Q: What is the target?

A: An AsnC family transcriptional regulator from a Candidatus Bathyarchaeota archaeon, possibly just one domain of it.

Q: The target's sequence is MIDQVDRTILEEYIKDSRQSFREVARKTDVSPGTVAARVTKMEEKGIIKKYTIQIDHEKLGYDLTVLINVNVSGAPDFFEENNALTALVEPNAIYNTTGDNDIMIIAKFKNREALSNFTKNLLRMETVQGTKTQLVLKTLVEDFNKIR

The starting design, an 85-residue minibinder, is GRRYHFDFKNLDEEDDDDDFGRAALSALSEDEIEELRNKDIDIDVEEEGGILSVEVKAPKSLKEEAQDVALQIMEKVAEYLKENQ

Co-folded model of the target and the binder:
Amino acid sequence: MIDQVDRTILEEYIKDSRQSFREVARKTDVSPGTVAARVTKMEEKGIIKKYTIQIDHEKLGYDLTVLINVNVSGAPDFFEENNALTALVEPNAIYNTTGDNDIMIIAKFKNREALSNFTKNLLRMETVQGTKTQLVLKTLVEDFNKIR
Amino acid sequence: GRRYHFDFKNLDEEDDDDDFGRAALSALSEDEIEELRNKDIDIDVEEEGGILSVEVKAPKSLKEEAQDVALQIMEKVAEYLKENQ
């Protein structure tokens, strides 16, 4: 739904969101007015969802990156009817996946106590049948803004 | 992949010959093992491709205790893997 000009503008802002329209225009060989118009349109269409920063969680003391697989009973609307999980520990991602696992959670914790409290809260939910916790020993790449 | 299985209800505490199984078993003291003995708790520990996994099977009354144990094992095995890589 975006053309090549939109894509090159988007890629520049993914690299460095502090660039001015003029800087991006120079790098993408269009006018600053074109950059501004295209960015506004991508915002209106929801392609650009929000402006934020990317942080290094390990440098902030979040030493545990985990993937948690959750099996739930019967109800496919687990997160539509019950948001208690997201309110307790704001995970980095929650996915409803295919296969044998119902829910995949990505979360980062400072220590085992924080992780334990999160998983105990999961296990207290009536719909949760079981969990499998996977500890990431080394992060090779983590970049959710990458486009191919 | 490397794996070790705890079956506390029918605990067969043979020391494993491989280093991964030995590390997993050593994550619990003899007192902790005896406190868990005969409980209906199964914990699987597996390392594959840089991911260390723990999975718990236990009845609802034991799931929180079993989860605490599984995370303790995971932490100790992770320390072993980092020191021996």
């Amino acid at each position: 739904m975006i053309d090549q000009v939109d894509r090159t503008i988007l890629e520049e802002y993914i690299k460095d969101s502090r660039q001015s329209f003029r800087e991006v225009a120079r790098k993408t060989d269009v006018s600053p007015g074109t950059v501004a118009a295209r960015v506004t349109k991508m915002e209106e269409k929801g392609i650009i969802k929000k402006y934020t920063i990317q942080i290094d969680h390990e440098k902030l003391g979040y030493d545990l990156t985990v993937l948690i697989n959750v099996n739930v009973s019967g109800a496919p609307d687990f997160f539509e009817e019950n948001n208690a999980l997201t309110a307790l520990v704001e995970p980095n991602a929650i996915y409803n996946t295919t296969g044998d696992n119902d829910i995949m959670i990505i979360a980062k914790f400072k220590n085992r106590e924080a992780l334990s409290n999160f998983t105990k809260n999961l296990l207290r939910m009536e719909t949760v049948q079981g969990t499998k916790t996977q500890l990431v020993l080394k992060t090779l790449v983590e970049d959710f803004n990458k486009i191919r | 992949g490397r794996r070790y299985h705890f079956d506390f209800k029918n605990l067969d505490e043979e020391d494993d010959d491989d280093d991964f199984g030995r590390a997993a078993l050593s994550a619990l003291s003899e007192d902790e093992i005896e406190e868990l003995r005969n409980k209906d708790i199964d914990i699987d520990v597996e390392e594959e491709g840089g991911i260390l996994s723990v999975e718990v099977k236990a009845p609802k009354s034991l799931k929180e205790e079993a989860q605490d144990v599984a995370l303790q094992i995971m932490e100790k095995v992770a320390e072993y893997l980092k020191e021996n890589q």

Where do they meet?

A: The binder's third strand pairs with the target strand around T133 and L135, while its third helix lies against the target helix running from R112 to R124. All structures and binding outcomes here are computer predictions, not measurements.

Q: Does V54L, in the binder's third strand, undermine what the starting design does well?

A: Yes, predicted binding weakens. Both residues pair with the backbone of target T133 and touch its side chain. With leucine, binder L52 gains contact with target L135, but binder L71 and M74 lose T133, suggesting that the extra bulk crowds them out. The starting design remains the running best.

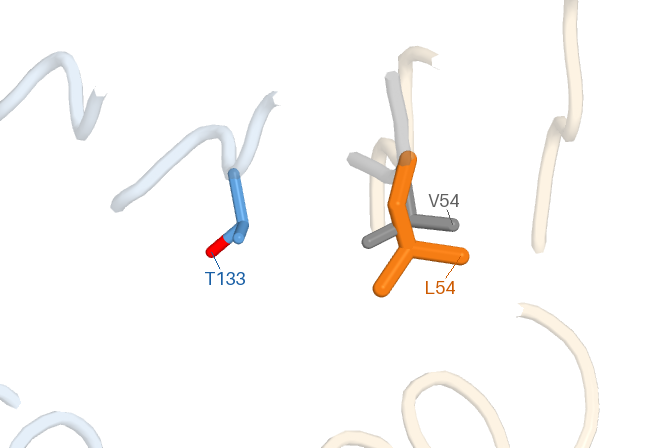
V54L beside target T133, with the old side chain gray, the new one orange and target residues blue. Dashes in these pictures mark polar contacts in a single prediction; some don't hold up in repeat predictions, and the text doesn't count them.

Q: Does K63M, in the third helix, reduce affinity?

A: No, predicted affinity is about level. Lysine's hydrogen bond to the backbone of target Q129 gives way to methionine's contact with target L123, and binder K60 gains a bond to the L123 backbone. The exchange seems to balance, and the mutation is not kept.

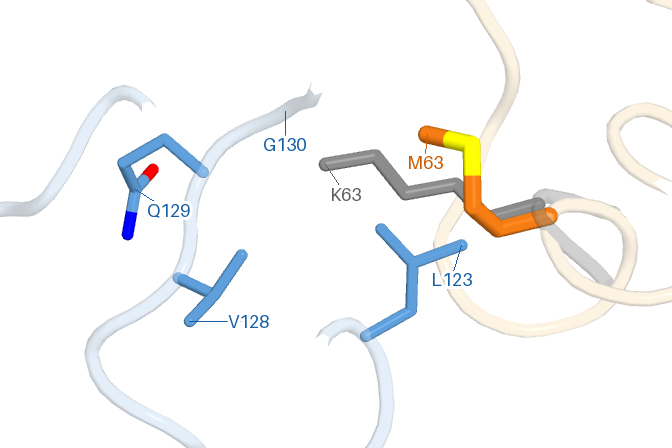
K63M with target L123, V128, Q129 and G130.

Q: Would you expect L81R, late in that helix, to destabilise the complex?

A: Yes, it is likely destabilised. Leucine only grazes target L137, and arginine finds no lasting partner. Binder S53 also trades its hydrogen bond to target Q134 for simple contact. The leucine may help support the binder's fold, and it stays.

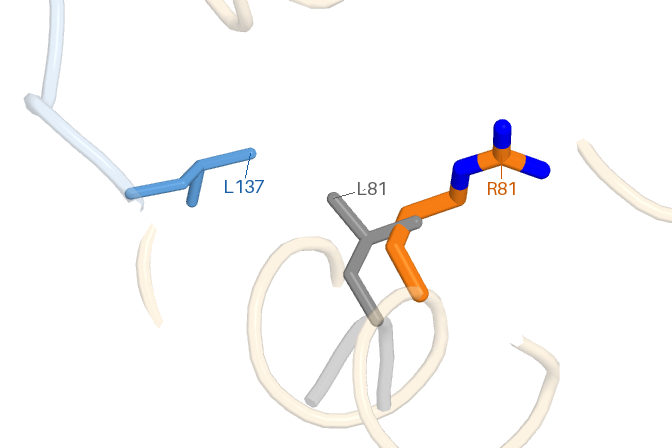
L81R near target L137.

Q: Is the Q67D variant a stronger or weaker binder than the running best?

A: Stronger, by prediction. Glutamine in the third helix rests against target T119 and L123. Aspartate keeps the L123 contact and hydrogen-bonds to T119, its short carboxylate apparently well placed for the threonine hydroxyl. This becomes the running best.

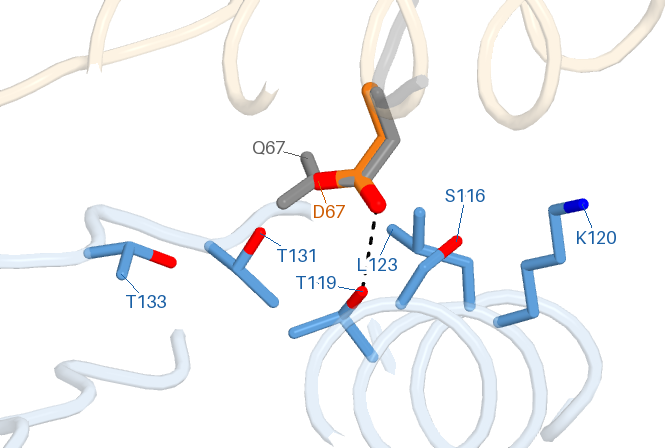
Q67D among target S116, T119, K120 and L123.

Q: Is L71N, one helical turn along, tighter or looser?

A: Much looser in the prediction, with no reliable bound arrangement. Leucine nestles among target R112, L115, S116 and T133, bridging helix and strand. Burying a polar amide there is probably costly, so L71 stays.

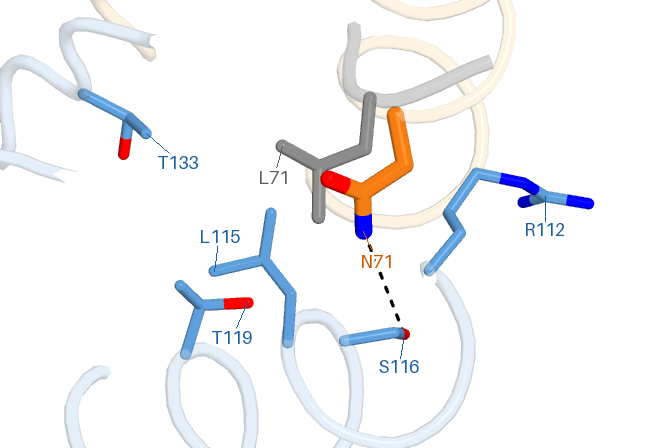
L71N with target R112, L115, S116 and T133.

Q: If D67E and A78L were the only differences from the running best, would binding stay the same?

A: No, it is expected to fall sharply, and the binder's placement becomes uncertain. Glutamate may overshoot target T119, or leucine may crowd the spot where the helix's alanine skims target L135 and L137. Their effects cannot be separated, and both are dropped.

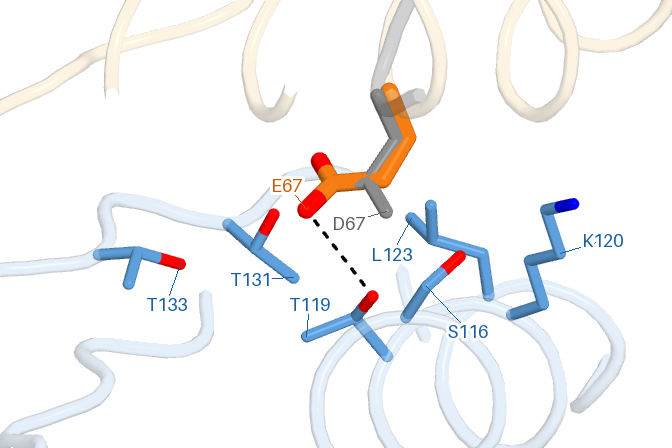
D67E with target T119, K120 and L123.

Q: Do E47I and V56I, in the second and third strands, undermine the running best?

A: Yes, modelled binding declines. Position 47 only brushes target L137 either way. Valine 56 grazes target T131, whereas isoleucine reaches target L123. These contacts do not explain the decline, and neither mutation is kept.

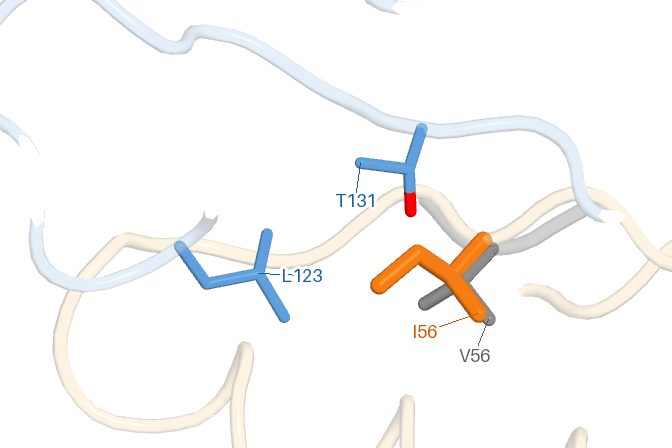
V56I near target L123 and T131.

Q: Does I51L, in the third strand, reduce affinity?

A: No, it raises predicted affinity. Isoleucine lies against target Q134 and V136; leucine keeps V136 and exchanges Q134 for the target's L67. Branching farther from the backbone may let it fit this hydrophobic pair better. It joins D67 in the running best.

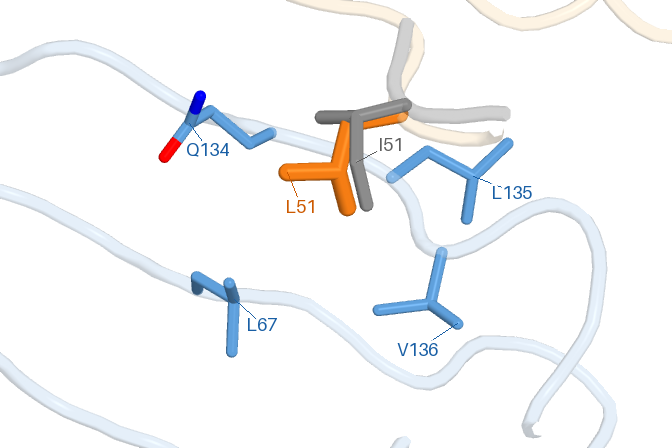
I51L with target L67, Q134 and V136.

Q: Would you expect E75D, in the third helix, to destabilise the complex?

A: Yes, it is likely less stable. Both acids touch target R112 and form a salt bridge with it, but binder M74 loses target T133. Perhaps the helix shifts to keep the shorter acid within reach. E75 stays.

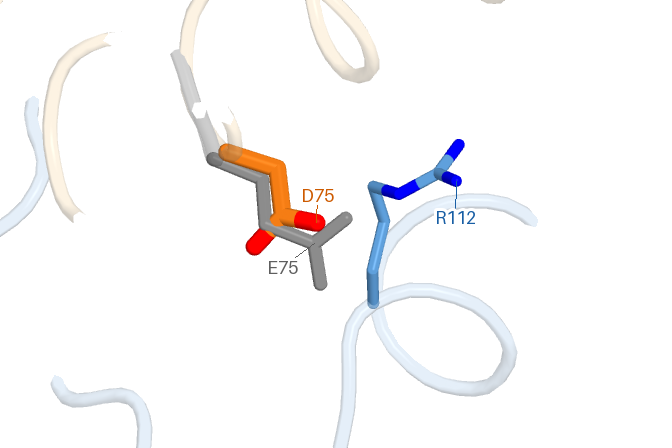
E75D beside target R112.

Q: Do K63L and L71W together make a stronger or weaker binder?

A: A far weaker one, as modelled. Leucine 63 touches target L123 and Q129 but lacks lysine's hydrogen bond. Tryptophan keeps target L115 and S116 and bonds to T119, yet loses R112 and T133. Binder V54 also loses its side-chain contact with T133, and binder D68 its bond to S116. An oversized ring is a plausible cause, though not an isolated one. Both are discarded.

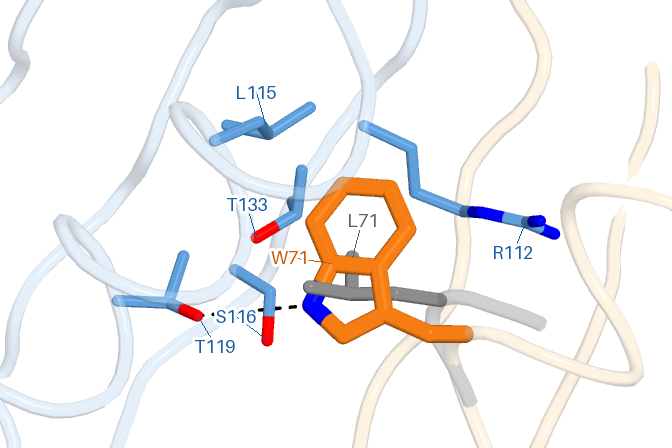
L71W among target R112, L115, S116, T119 and T133.

Q: Is E55N, in the third strand, tighter or looser?

A: Looser, the prediction says. Glutamate lies along target K132, while asparagine scarcely reaches it or T131. Length and negative charge probably both suit the lysine, so E55 stays.

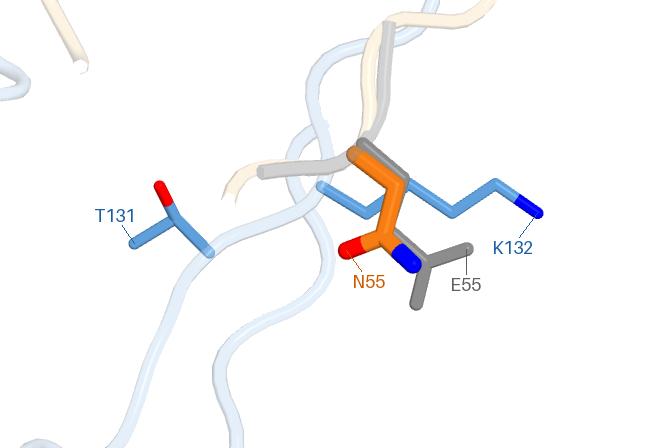
E55N near target T131 and K132.

Q: With only S53L and D67T changed, would binding stay the same?

A: No, a large drop is predicted. Leucine touches target Q134 without serine's hydrogen bond, and threonine touches target T119 without aspartate's bond or its L123 contact. Binder Q72 gains target R112, but binder L51 loses target L67, and binder V54 and L71 no longer nestle against T133. Either mutation could be responsible; neither is kept.

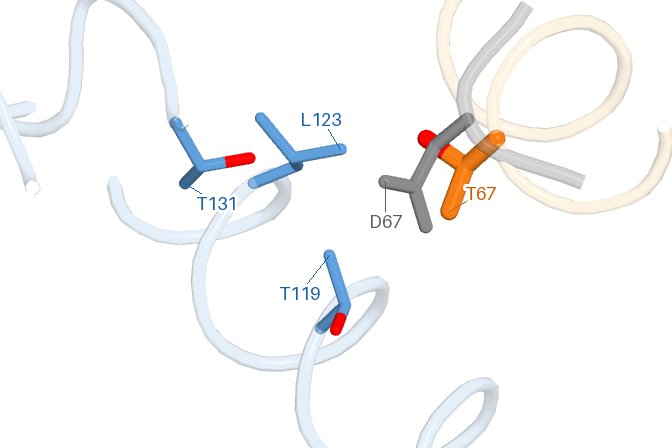
D67T with target T119, L123 and T131.

Q: Do S53G and L71M undermine the running best?

A: Yes, computed binding is weaker. Glycine gives up the bond to target Q134 and may make the strand floppier. Methionine retains target R112, L115 and T133 but loses S116, and binder V54's side chain leaves T133. The blame cannot be divided, and both are dropped.

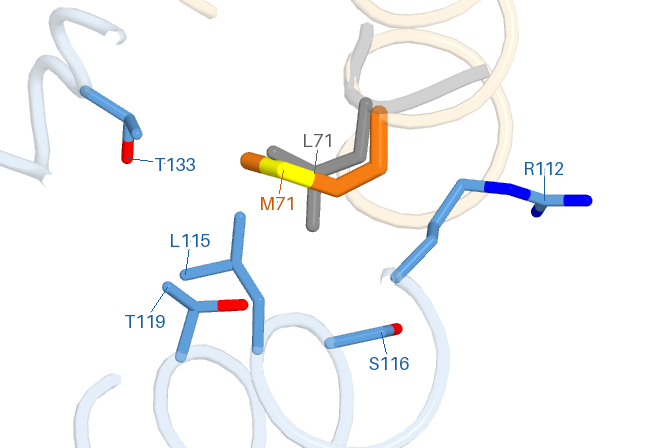
L71M with target R112, L115, S116 and T133.

Q: Does L52W, in the third strand, reduce affinity?

A: Yes, predicted affinity falls steeply, with no dependable binding geometry. Leucine pairs with the backbone of target L135 and rests against L137. Tryptophan is probably too large to allow that pairing, so L52 stays.

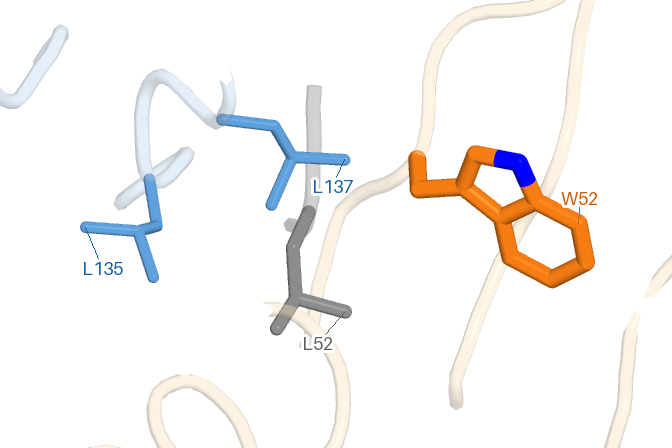
L52W beside target L135 and L137.

Q: Would you expect E47R with L52A to destabilise the complex?

A: Yes, likely severely; the model cannot place the binder with confidence. Alanine removes most of the side chain that meets target L137, while arginine reverses a charge at the interface's edge. Lost hydrophobic contact is a reasonable suspect, but E47R may contribute. Neither is kept.

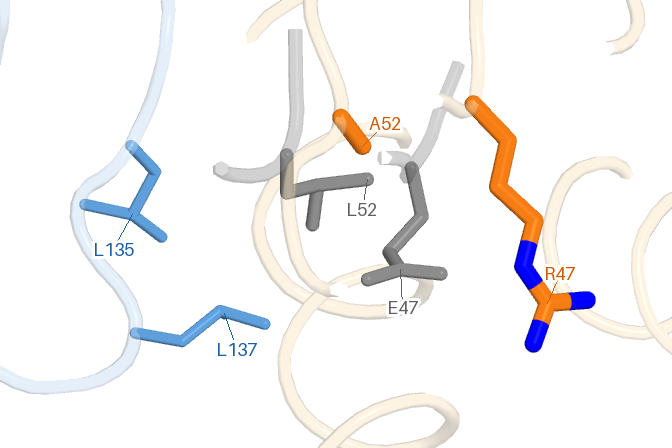
L52A and E47R near target L135 and L137.

Q: Is E64W, in the third helix, a stronger or weaker binder?

A: A weaker one, by prediction. Tryptophan spreads across target K120, L123 and R124, but gives up glutamate's salt bridge with R124. On this basic patch, charge pairing seems worth more than broader contact. E64 stays.

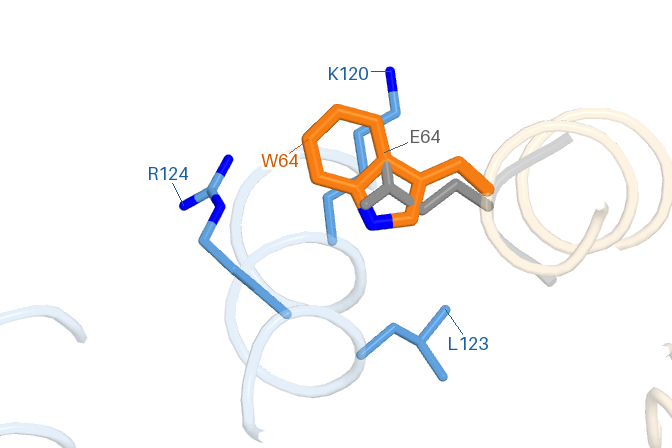
E64W with target K120, L123 and R124.

Q: Is S53L alone tighter or looser?

A: It is predicted to be much looser. The bond to target Q134 again disappears, as do binder L51's contact with target L67 and the side-chain contacts of binder V54 and L71 with T133. S53L thus suffices for a large drop, leaving D67T's own effect unknown. Serine stays.

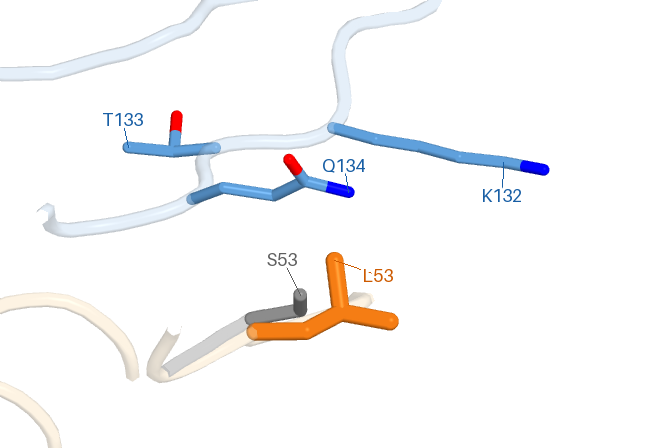
S53L with target K132, T133 and Q134.

Q: If V56P and K63M were the only differences, would binding stay the same?

A: No, it is expected to increase, and both are kept. Proline, like valine, only grazes target T131. Methionine retains the target L123 contact that lysine makes in the running best, but loses the Q129 bond. Binder V54 and M74 also stop pressing on T133, so the contacts leave the gain unexplained. K63M was neutral in the starting design, hinting at proline's stiffer backbone or a combined effect, but no variant isolates V56P.

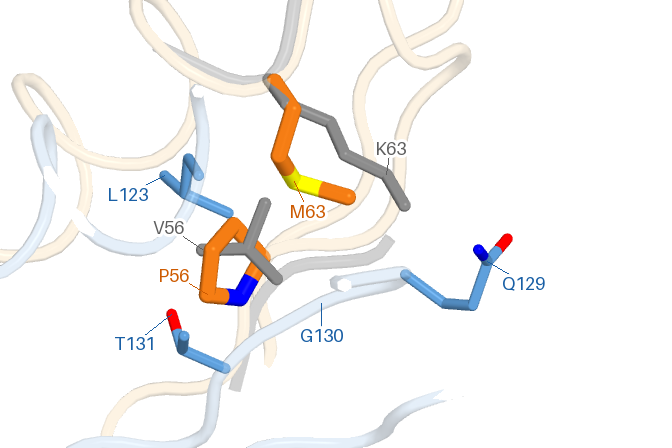
K63M and V56P with target L123, Q129, G130 and T131.

Q: Which design is best overall?

A: That one, carrying I51L, V56P, K63M and Q67D. It is predicted to bind far better than the start, with a confidently modelled interface.

Its sequence is GRRYHFDFKNLDEEDDDDDFGRAALSALSEDEIEELRNKDIDIDVEEEGGLLSVEPKAPKSLMEEADDVALQIMEKVAEYLKENQ

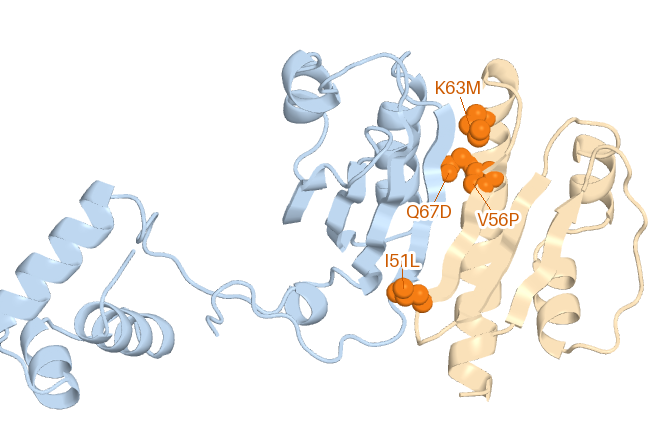
The final complex, with the target pale blue, the binder pale orange and side chains that differ from the start as orange spheres.

Q: What does this target want from a binder?

A: The predictions favor a strand whose backbone pairs with target T133, L135 and L137 through binder V54, L52 and G50. Along it they favor leucines at 51 and 52 for the target's hydrophobic residues, a small hydrogen-bonding serine at 53 for Q134, a compact valine at 54 and glutamate at 55 for K132.

On the helix, they favor leucine at 71, between the target's helix and strand, surrounded by acids: binder E64 for target R124, D67 for T119, D68 for S116 and K120, and E75 for R112. Binder M63 meets target L123 and is favored together with P56, while binder K60 bonds to the backbone of target L123, M125 and V128.

They disfavor added bulk at binder positions 52, 53 and 54, a polar residue at 71, arginine at 81, and shortening or removing the acids at 55, 64 and 75.